Biochemist: The target is a DNA-binding transcriptional regulator of the ArsR family, from Pseudomonadota.

Target sequence: MSDPFRALADESRRLLLDRLFAENGQSLVKLCDGLAMSRQAVSKHLAILEAANLIAVRKSGREKRHYLNPVPLAKIVRRWIGKFEDVRLVALLDTEAKPPIKRPSAPSRRRRLPASVR

Starting minibinder: SSEREAALVLLAWRGPEPVEANPGVTEEQVRRYYDRLARHAESEEAVRIIRRGEERTLEIVRRRQQ

In silico complex, binder last:
Amino acid sequence: MSDPFRALADESRRLLLDRLFAENGQSLVKLCDGLAMSRQAVSKHLAILEAANLIAVRKSGREKRHYLNPVPLAKIVRRWIGKFEDVRLVALLDTEAKPPIKRPSAPSRRRRLPASVR
Amino acid sequence: SSEREAALVLLAWRGPEPVEANPGVTEEQVRRYYDRLARHAESEEAVRIIRRGEERTLEIVRRRQQ
């Protein structure tokens, strides 16, 4: 199994993943557009990401399209984020000692609605 | 472990997004967040990646104050 830290440690590989977050299904040529990297360098990085299961590659006509695979990233976040309980980016996102007054559990708009969720 | 440090890299790399979305975030809050990430790191390489993420995120906050 490829080392997920190794795959994510390189800034160029994170840049490529950011591009796929913004627009999935890009060809090698499209991913190279506007980058100060050779096509050969980008192709090598994509191979490393594919080997780490962070992207999937599909043939579409004459070209390969590259797709972000969110599953391993989500698993890593879910497994480890709770173990870093002291890591909260901002008080706004995971705020002070008192939790939000209401956390919507479903499409309930307000707790003040008396049985209006009828 | 490798997965643990991958999680730290993910958190450091994606830190700018919530800061861009929340203009009330201060430099102190950003520094505290990245200091906490660095305390969990097990390698010098992970620390460097975390500090690079801190630099980028602080740039966002500082540009807002100009």
């Amino acid at each position: 199994m490829s080392d997920p830290f190794r795959a994510l440690a390189d800034e160029s590989r994170r840049l490529l993943l950011d591009r796929l977050f913004a627009e999935n299904g890009q060809s090698l040529v499209k991913l190279c557009d506007g980058l100060a990297m050779s096509r050969q360098a980008v192709s090598k990085h994509l191979a490393i990401l594919e080997a780490a299961n962070l992207i999937a590659v599909r043939k579409s006509g004459r070209e390969k399209r590259h797709y972000l695979n969110p599953v391993p990233l989500a698993k890593i976040v879910r497994r480890w984020i709770g173990k870093f309980e002291d890591v909260r980016l901002v008080a706004l996102l995971d705020t002070e000692a008192k939790p939000p007054i209401k956390r919507p559990s479903a499409p309930s708009r307000r707790r003040r609605l008396p049985a209006s969720v009828r | 472990s490798s997965e643990r440090e991958a999680a730290l890299v993910l958190l450091a790399w994606r830190g700018p997004e919530p800061v861009e979305a929340n203009p009330g975030v201060t430099e102190e809050q950003v520094r505290r967040y990245y200091d906490r990430l660095a305390r969990h790191a097990e390698s010098e390489e992970a620390v460097r990646i975390i500090r690079r993420g801190e630099e980028r995120t602080l740039e966002i906050v500082r540009r807002r104050q100009q």

Structural biologist: All the structures and binding effects here come from computation, not measurement.

Biochemist: I'm tempted to drop the binder replacement Glu5 to Lys. Would I miss a better binder?

Structural biologist: No, predicted binding falls sharply. Glu5, in the binder's first helix, rests against target Phe5. The lysine design has no reliable bound arrangement, so contacts can't explain the fall.

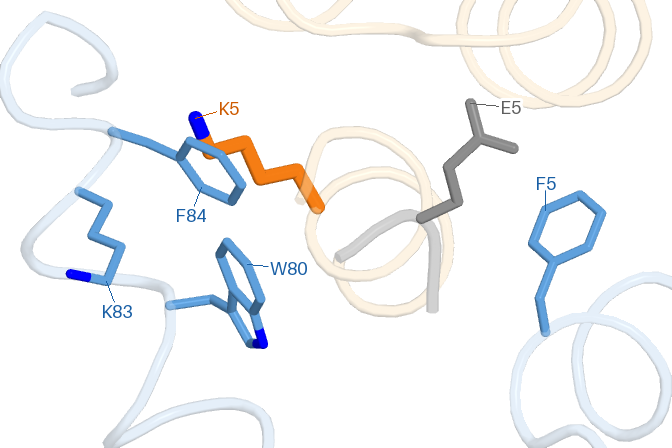
Glu5 to Lys, overlaid on the earlier pose near target Phe5 and Trp80, with the old side chain gray, the new one orange and target residues blue. Throughout, dashed lines are the polar contacts of just the one model drawn; the description keeps to bonds found in a majority of the models.

Biochemist: True or false: relative to the starting design, Leu11 to Phe favors binding.

Structural biologist: True, by prediction, and it becomes the incumbent, the design to beat. This first-helix position keeps target Phe84 and now reaches Ile81, which probably buries more hydrophobic surface.

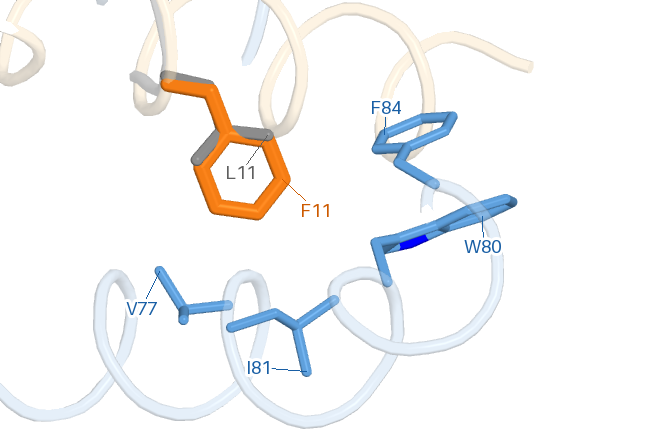
Leu11 to Phe, beside target Ile81 and Phe84.

Biochemist: Imagine the incumbent with only Arg36 to Gln. How does its affinity compare?

Structural biologist: Comparable, as modelled, so the incumbent stays. This second-helix position keeps target Val87 but loses Val90 and a hydrogen bond to the Asp86 backbone, both apparently dispensable.

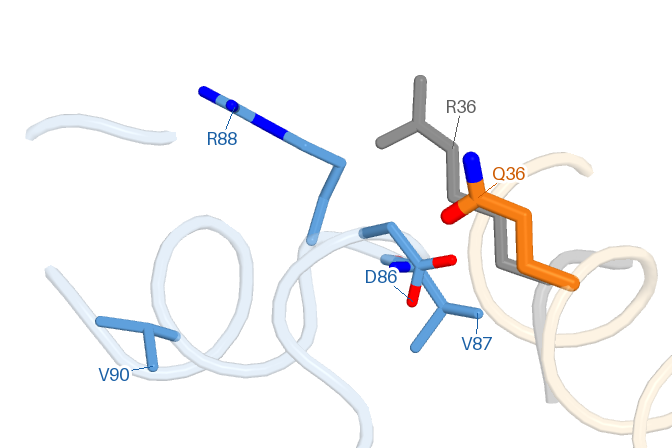
Arg36 to Gln, beside target Asp86, Val87 and Val90.

Biochemist: Should Glu3 to Ile, Glu5 to Arg and Glu45 to Ala go into affinity maturation together?

Structural biologist: No, they badly undermine predicted binding, and no convincing complex emerges. In the incumbent, binder Glu3 forms a salt bridge with target Arg79, and binder Glu45 with target Arg6. Removing both acids may hurt, but no replacement can be singled out.

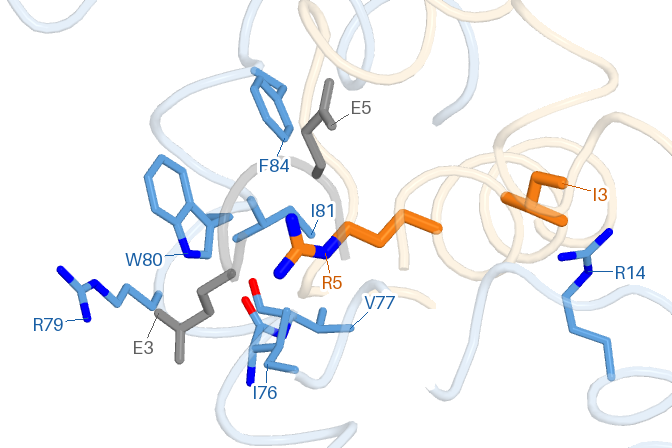
Glu3 to Ile and Glu5 to Arg, overlaid on the earlier pose, with target Ile76, Arg79 and Trp80.

Biochemist: Would Glu3 to Asp make the binder better?

Structural biologist: Probably not; its computed binding is worse. Aspartate keeps the salt bridge to target Arg79 but loses the Ile76 contact and the hydrogen bond to Trp80. Elsewhere, binder Ala6 gains target Ile76, while binder Arg14 loses target Phe21. With charge unchanged, I infer that glutamate's reach matters.

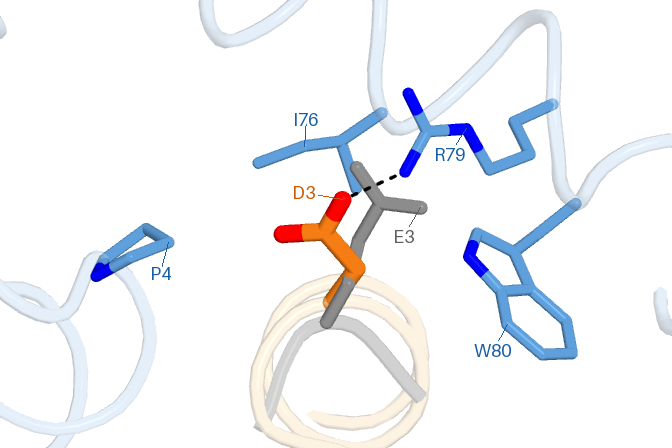
Glu3 to Asp, beside target Ile76, Arg79 and Trp80.

Biochemist: If I drop Leu10 to Ile from the panel, do I miss a better binder?

Structural biologist: Yes, it's predicted to bind better, and it joins Phe11 in the incumbent. This first-helix residue retains target Leu8, Leu73 and Ile76 and adds Val77. Branching nearer the backbone seems to suit that hydrophobic patch.

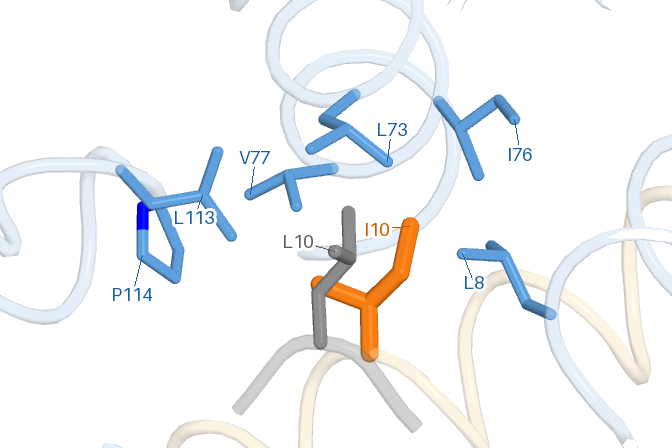
Leu10 to Ile, among target Leu8, Leu73, Ile76 and Val77.

Biochemist: True or false: on this new incumbent, Glu5 to Lys favors binding.

Structural biologist: False; modelled binding is far worse. Binder Glu5 still lies against target Phe5, and again the lysine design can't be placed with confidence, leaving the cause unclear.

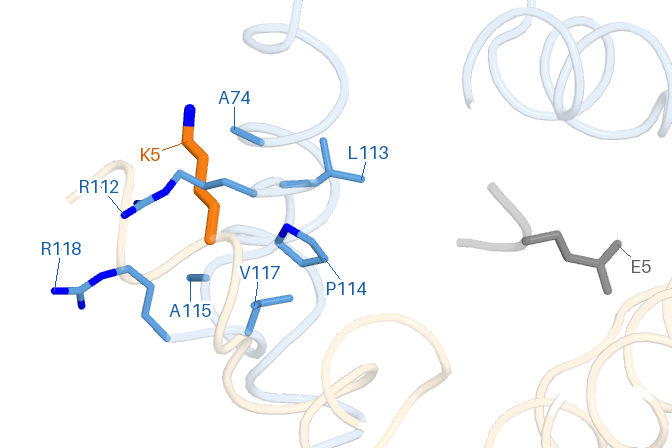
Glu5 to Lys, overlaid on the earlier pose, with target Arg112, Leu113 and Pro114.

Biochemist: Imagine a design differing only by Gly15 to Ala. How does its affinity compare?

Structural biologist: Higher, by prediction, so Ala15 carries forward. Glycine has no consistent target contact, and alanine only grazes target Leu92. That explains little; alanine may instead steady the first helix, since it favors helices more than glycine does.

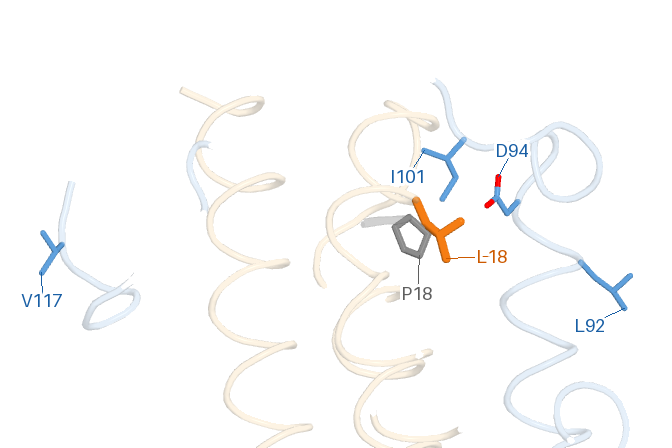
Pro18 to Leu, near target Leu92 and Asp94.

Biochemist: Just before that design comes Pro18 to Leu, made while the incumbent still has Gly15. How does it compare?

Structural biologist: Its predicted affinity is roughly unchanged. Neither residue at this first-helix position holds a steady target contact, so Pro18 stays, and Gly15 to Ala is the replacement that moves the incumbent on.

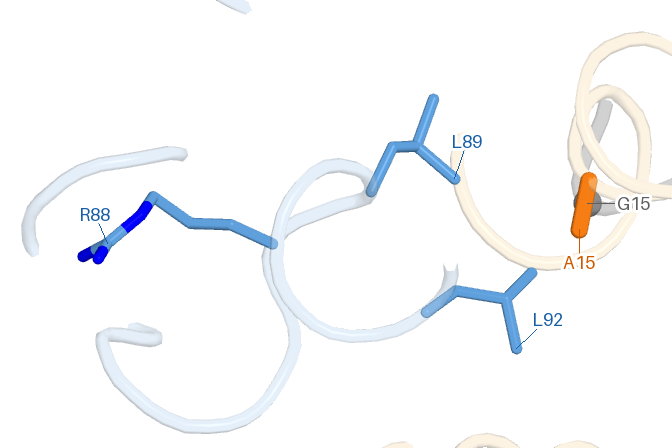
Gly15 to Ala, near target Leu89 and Leu92.

Biochemist: Would Arg56 to Tyr make the binder better?

Structural biologist: Probably not; the prediction is far worse, with no dependable complex. Arg56, in the third helix, only brushes target Glu11 and Asp18. A bulky ring may fit poorly there, but such light contacts don't explain so large a loss.

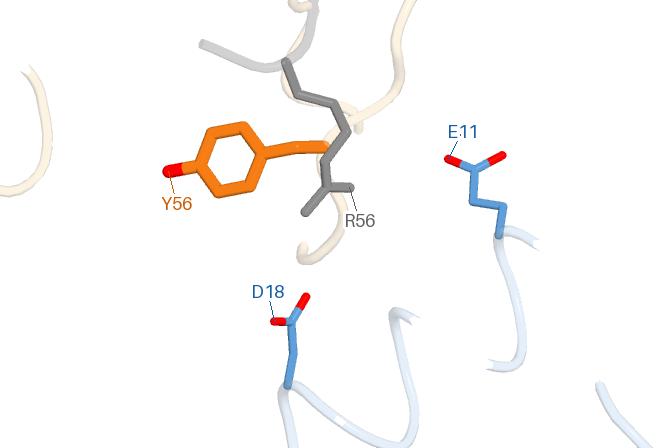
Arg56 to Tyr, overlaid on the earlier pose near target Glu11 and Asp18.

Biochemist: I'm tempted to drop Ala6 to Val. Would I miss an improvement?

Structural biologist: No, expected binding is about the same. Valine keeps target Pro4 and Phe5 and adds Ile76. Other contacts shift both ways and may cancel: binder Arg56 gains a salt bridge to target Asp18, for instance, while binder Val9 loses target Leu8.

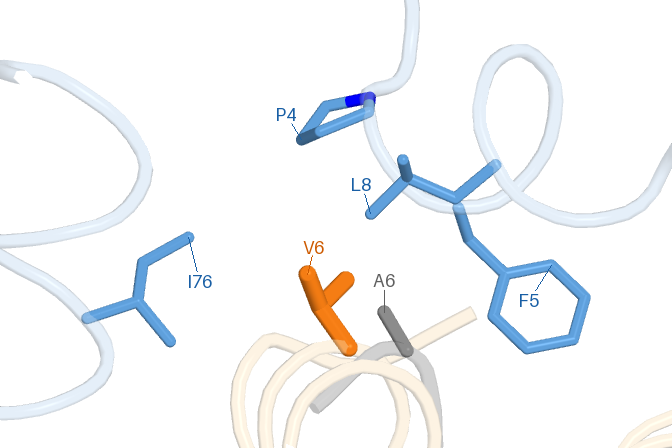
Ala6 to Val, beside target Pro4, Phe5 and Ile76.

Biochemist: True or false: Leu37 to Trp favors binding.

Structural biologist: False; predicted binding declines. From the second helix, tryptophan keeps target Val87 and adds Phe84, but binder Trp13 loses target Leu73. The large ring may nudge the binder out of register.

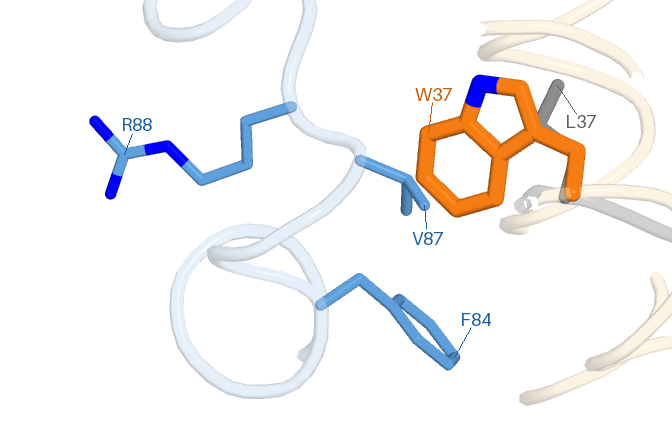
Leu37 to Trp, beside target Phe84 and Val87.

Biochemist: Suppose the only difference is Arg36 to Leu. What happens to affinity?

Structural biologist: It's computed to be roughly unchanged. Leucine still lies against target Asp86 and Val87, without arginine's salt bridge to Asp86. As with glutamine, the charge seems to contribute little.

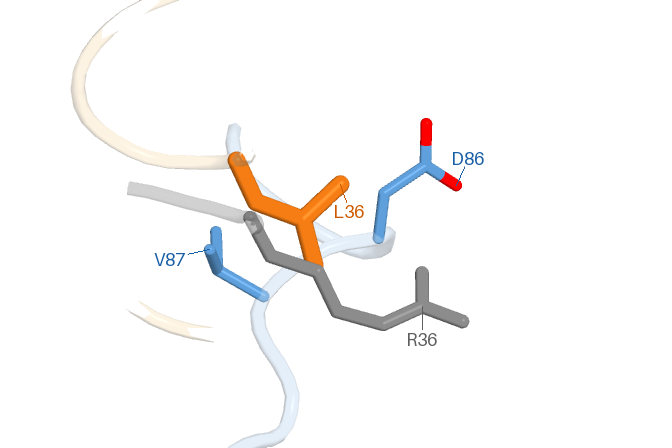
Arg36 to Leu, beside target Asp86 and Val87.

Biochemist: Should Arg4 to Phe, Asn22 to Gly and Val30 to Ile go into maturation together?

Structural biologist: No, they weaken modelled binding. Binder Phe4 keeps target Trp80 and Phe84 and adds Lys83, loop residue 22 loses target Leu93, and position 30 stays off the interface. Among other shifts, binder Trp13 again loses target Leu73. The blame can't be apportioned.

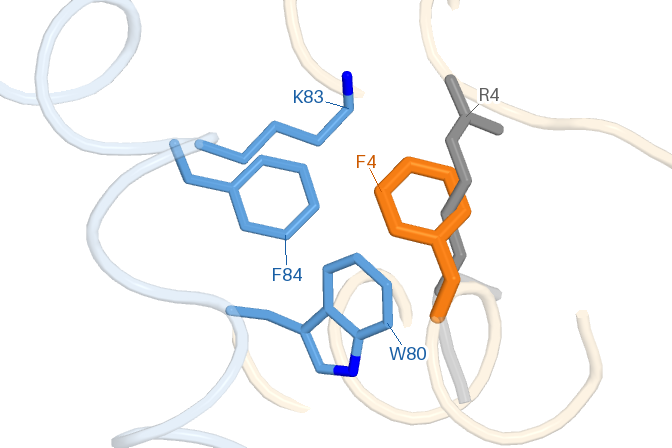
Arg4 to Phe, beside target Trp80, Lys83 and Phe84.

Biochemist: Would combining Glu3 to Asp, Arg14 to Lys and Leu37 to Glu improve the binder?

Structural biologist: Probably not; it's predicted to be far worse, with no trustworthy placement. Asp3 is already unfavorable alone. Lysine might also disturb binder Arg14's salt bridge to target Asp18, and glutamate puts a charge where leucine meets hydrophobic target Val87. Any could contribute.

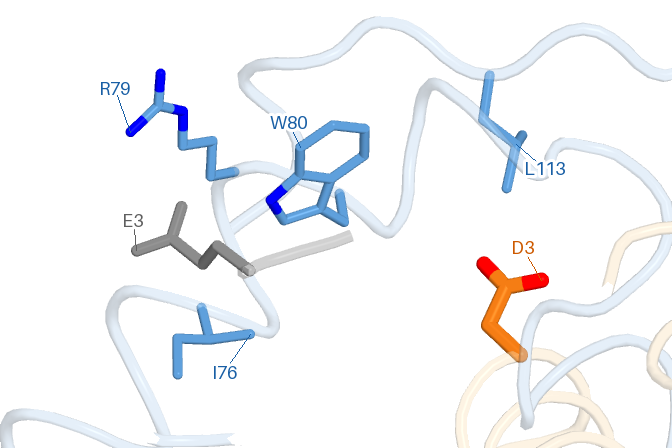
Glu3 to Asp, overlaid on the earlier pose near target Ile76, Arg79 and Trp80.

Biochemist: Would dropping Arg56 to Asn cost me a better binder?

Structural biologist: No, predicted binding is about the same. Asparagine still skims target Glu11, though no longer Asp18. That suggests tyrosine's problem is its bulk or shape more than the missing charge.

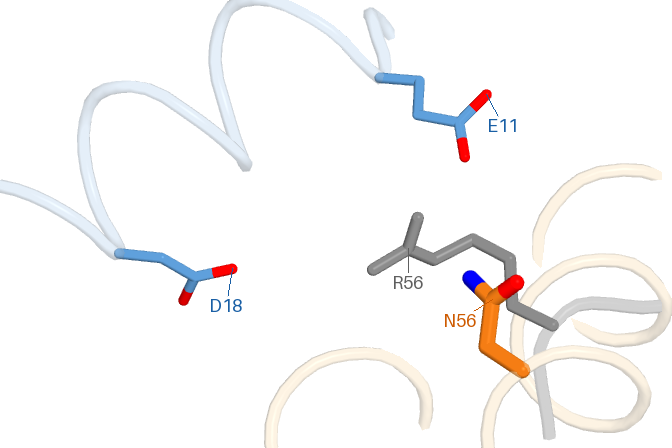
Arg56 to Asn, near target Glu11 and Asp18.

Biochemist: True or false: Ile10 to Leu, Phe11 to Leu and His40 to Phe together favor binding.

Structural biologist: False; computed binding drops steeply. Binder position 10 loses target Leu8 and Ile76, position 11 loses target Val77 and Ile81, and position 40, in the second helix, loses its hydrogen bond to target Asp86. Thinner packing and lost polar pairing could both matter.

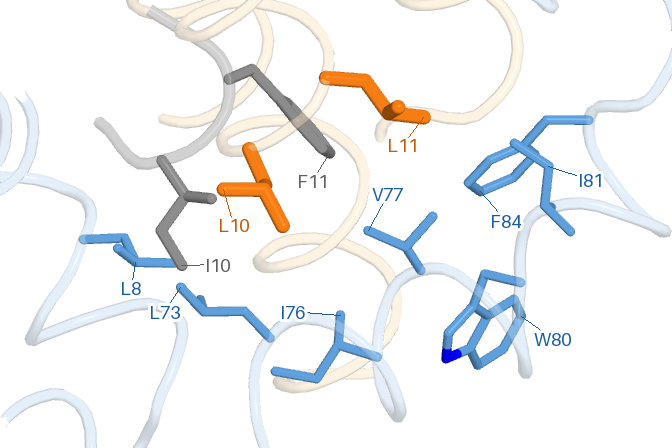
Ile10 to Leu and Phe11 to Leu, among target Leu8, Ile76, Val77 and Ile81.

Biochemist: Imagine changing only Trp13 to Phe. How does affinity compare?

Structural biologist: Much lower, by prediction. This first-helix residue keeps target Arg14, Asp18 and Phe21 but loses Leu17, Leu73 and the hydrogen bond to Asp18. Phenylalanine is smaller and lacks the indole NH, which plausibly accounts for those losses.

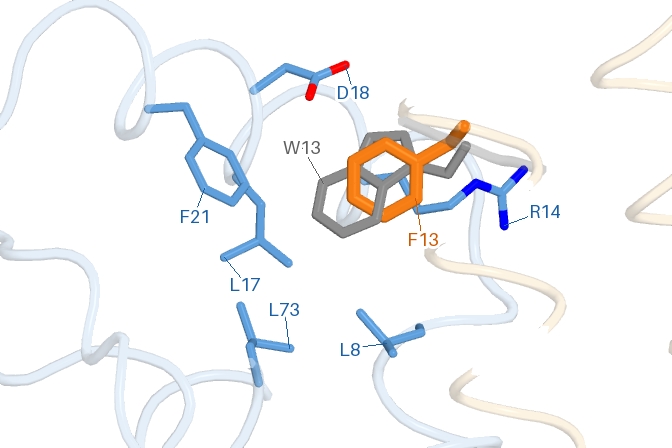
Trp13 to Phe, among target Leu17, Asp18, Phe21 and Leu73.

Biochemist: Should Glu5 to Lys, Phe11 to Leu and Ala46 to Val go into maturation together?

Structural biologist: Yes, they boost predicted binding and give a new incumbent. Binder Lys5 and third-helix Val46 both touch target Phe5, as their predecessors do. Binder Leu11 trades target Val77 for Leu89 while keeping Ile81 and Phe84, and binder Ala6 gains target Ile76. Lys5 alone fares very poorly in earlier designs, so context matters. Valine may pack more snugly, but no design isolates it.

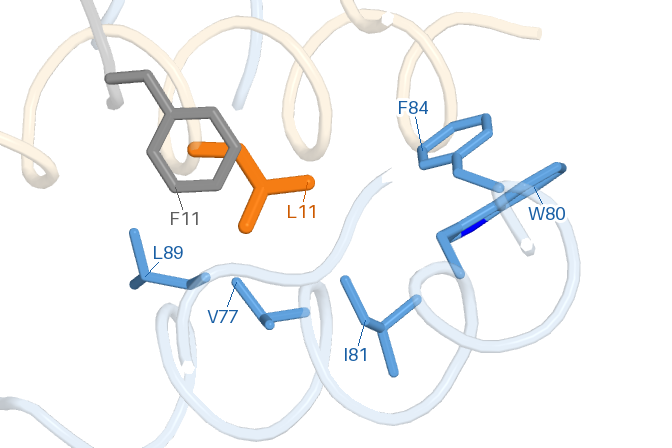
Phe11 to Leu, beside target Ile81, Phe84 and Leu89.

Biochemist: Which design is best overall?

Structural biologist: That one, with Glu5 to Lys, Leu10 to Ile, Gly15 to Ala and Ala46 to Val relative to the start. Its predicted binding is far better than the starting design's, and its interface is confidently modelled.

Final sequence: SSERKAALVILAWRAPEPVEANPGVTEEQVRRYYDRLARHAESEEVVRIIRRGEERTLEIVRRRQQ

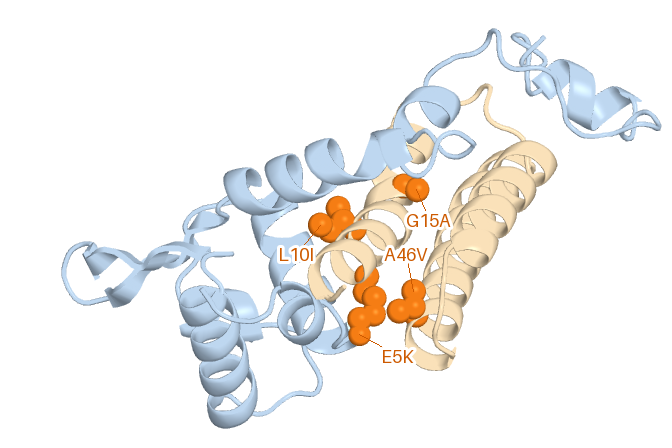
The final complex, with the target pale blue, the binder pale orange and side chains that differ from the start as orange spheres.

Biochemist: So what does this target want from a binder?

Structural biologist: The predictions favor a first helix with a closely fitted hydrophobic face. That means isoleucine at 10 against target Leu8, Leu73, Ile76 and Val77, a leucine or phenylalanine at 11 that reaches target Ile81 and Phe84, and tryptophan at 13 for broad packing and a hydrogen bond to target Asp18. They also favor glutamate at 3, reaching target Arg79 and Trp80, and alanine over glycine at 15.

From the other helices, the best design keeps Leu37 against target Val87 and His40 bonded to target Asp86, while positions 36 and 56 can do without their charge. Binder Lys5 and Val46 are supported only together with Leu11. The predictions discourage shortening the side chain at 3 or 13, placing large aromatics at 37 or 56, and introducing lysine at 5 on its own.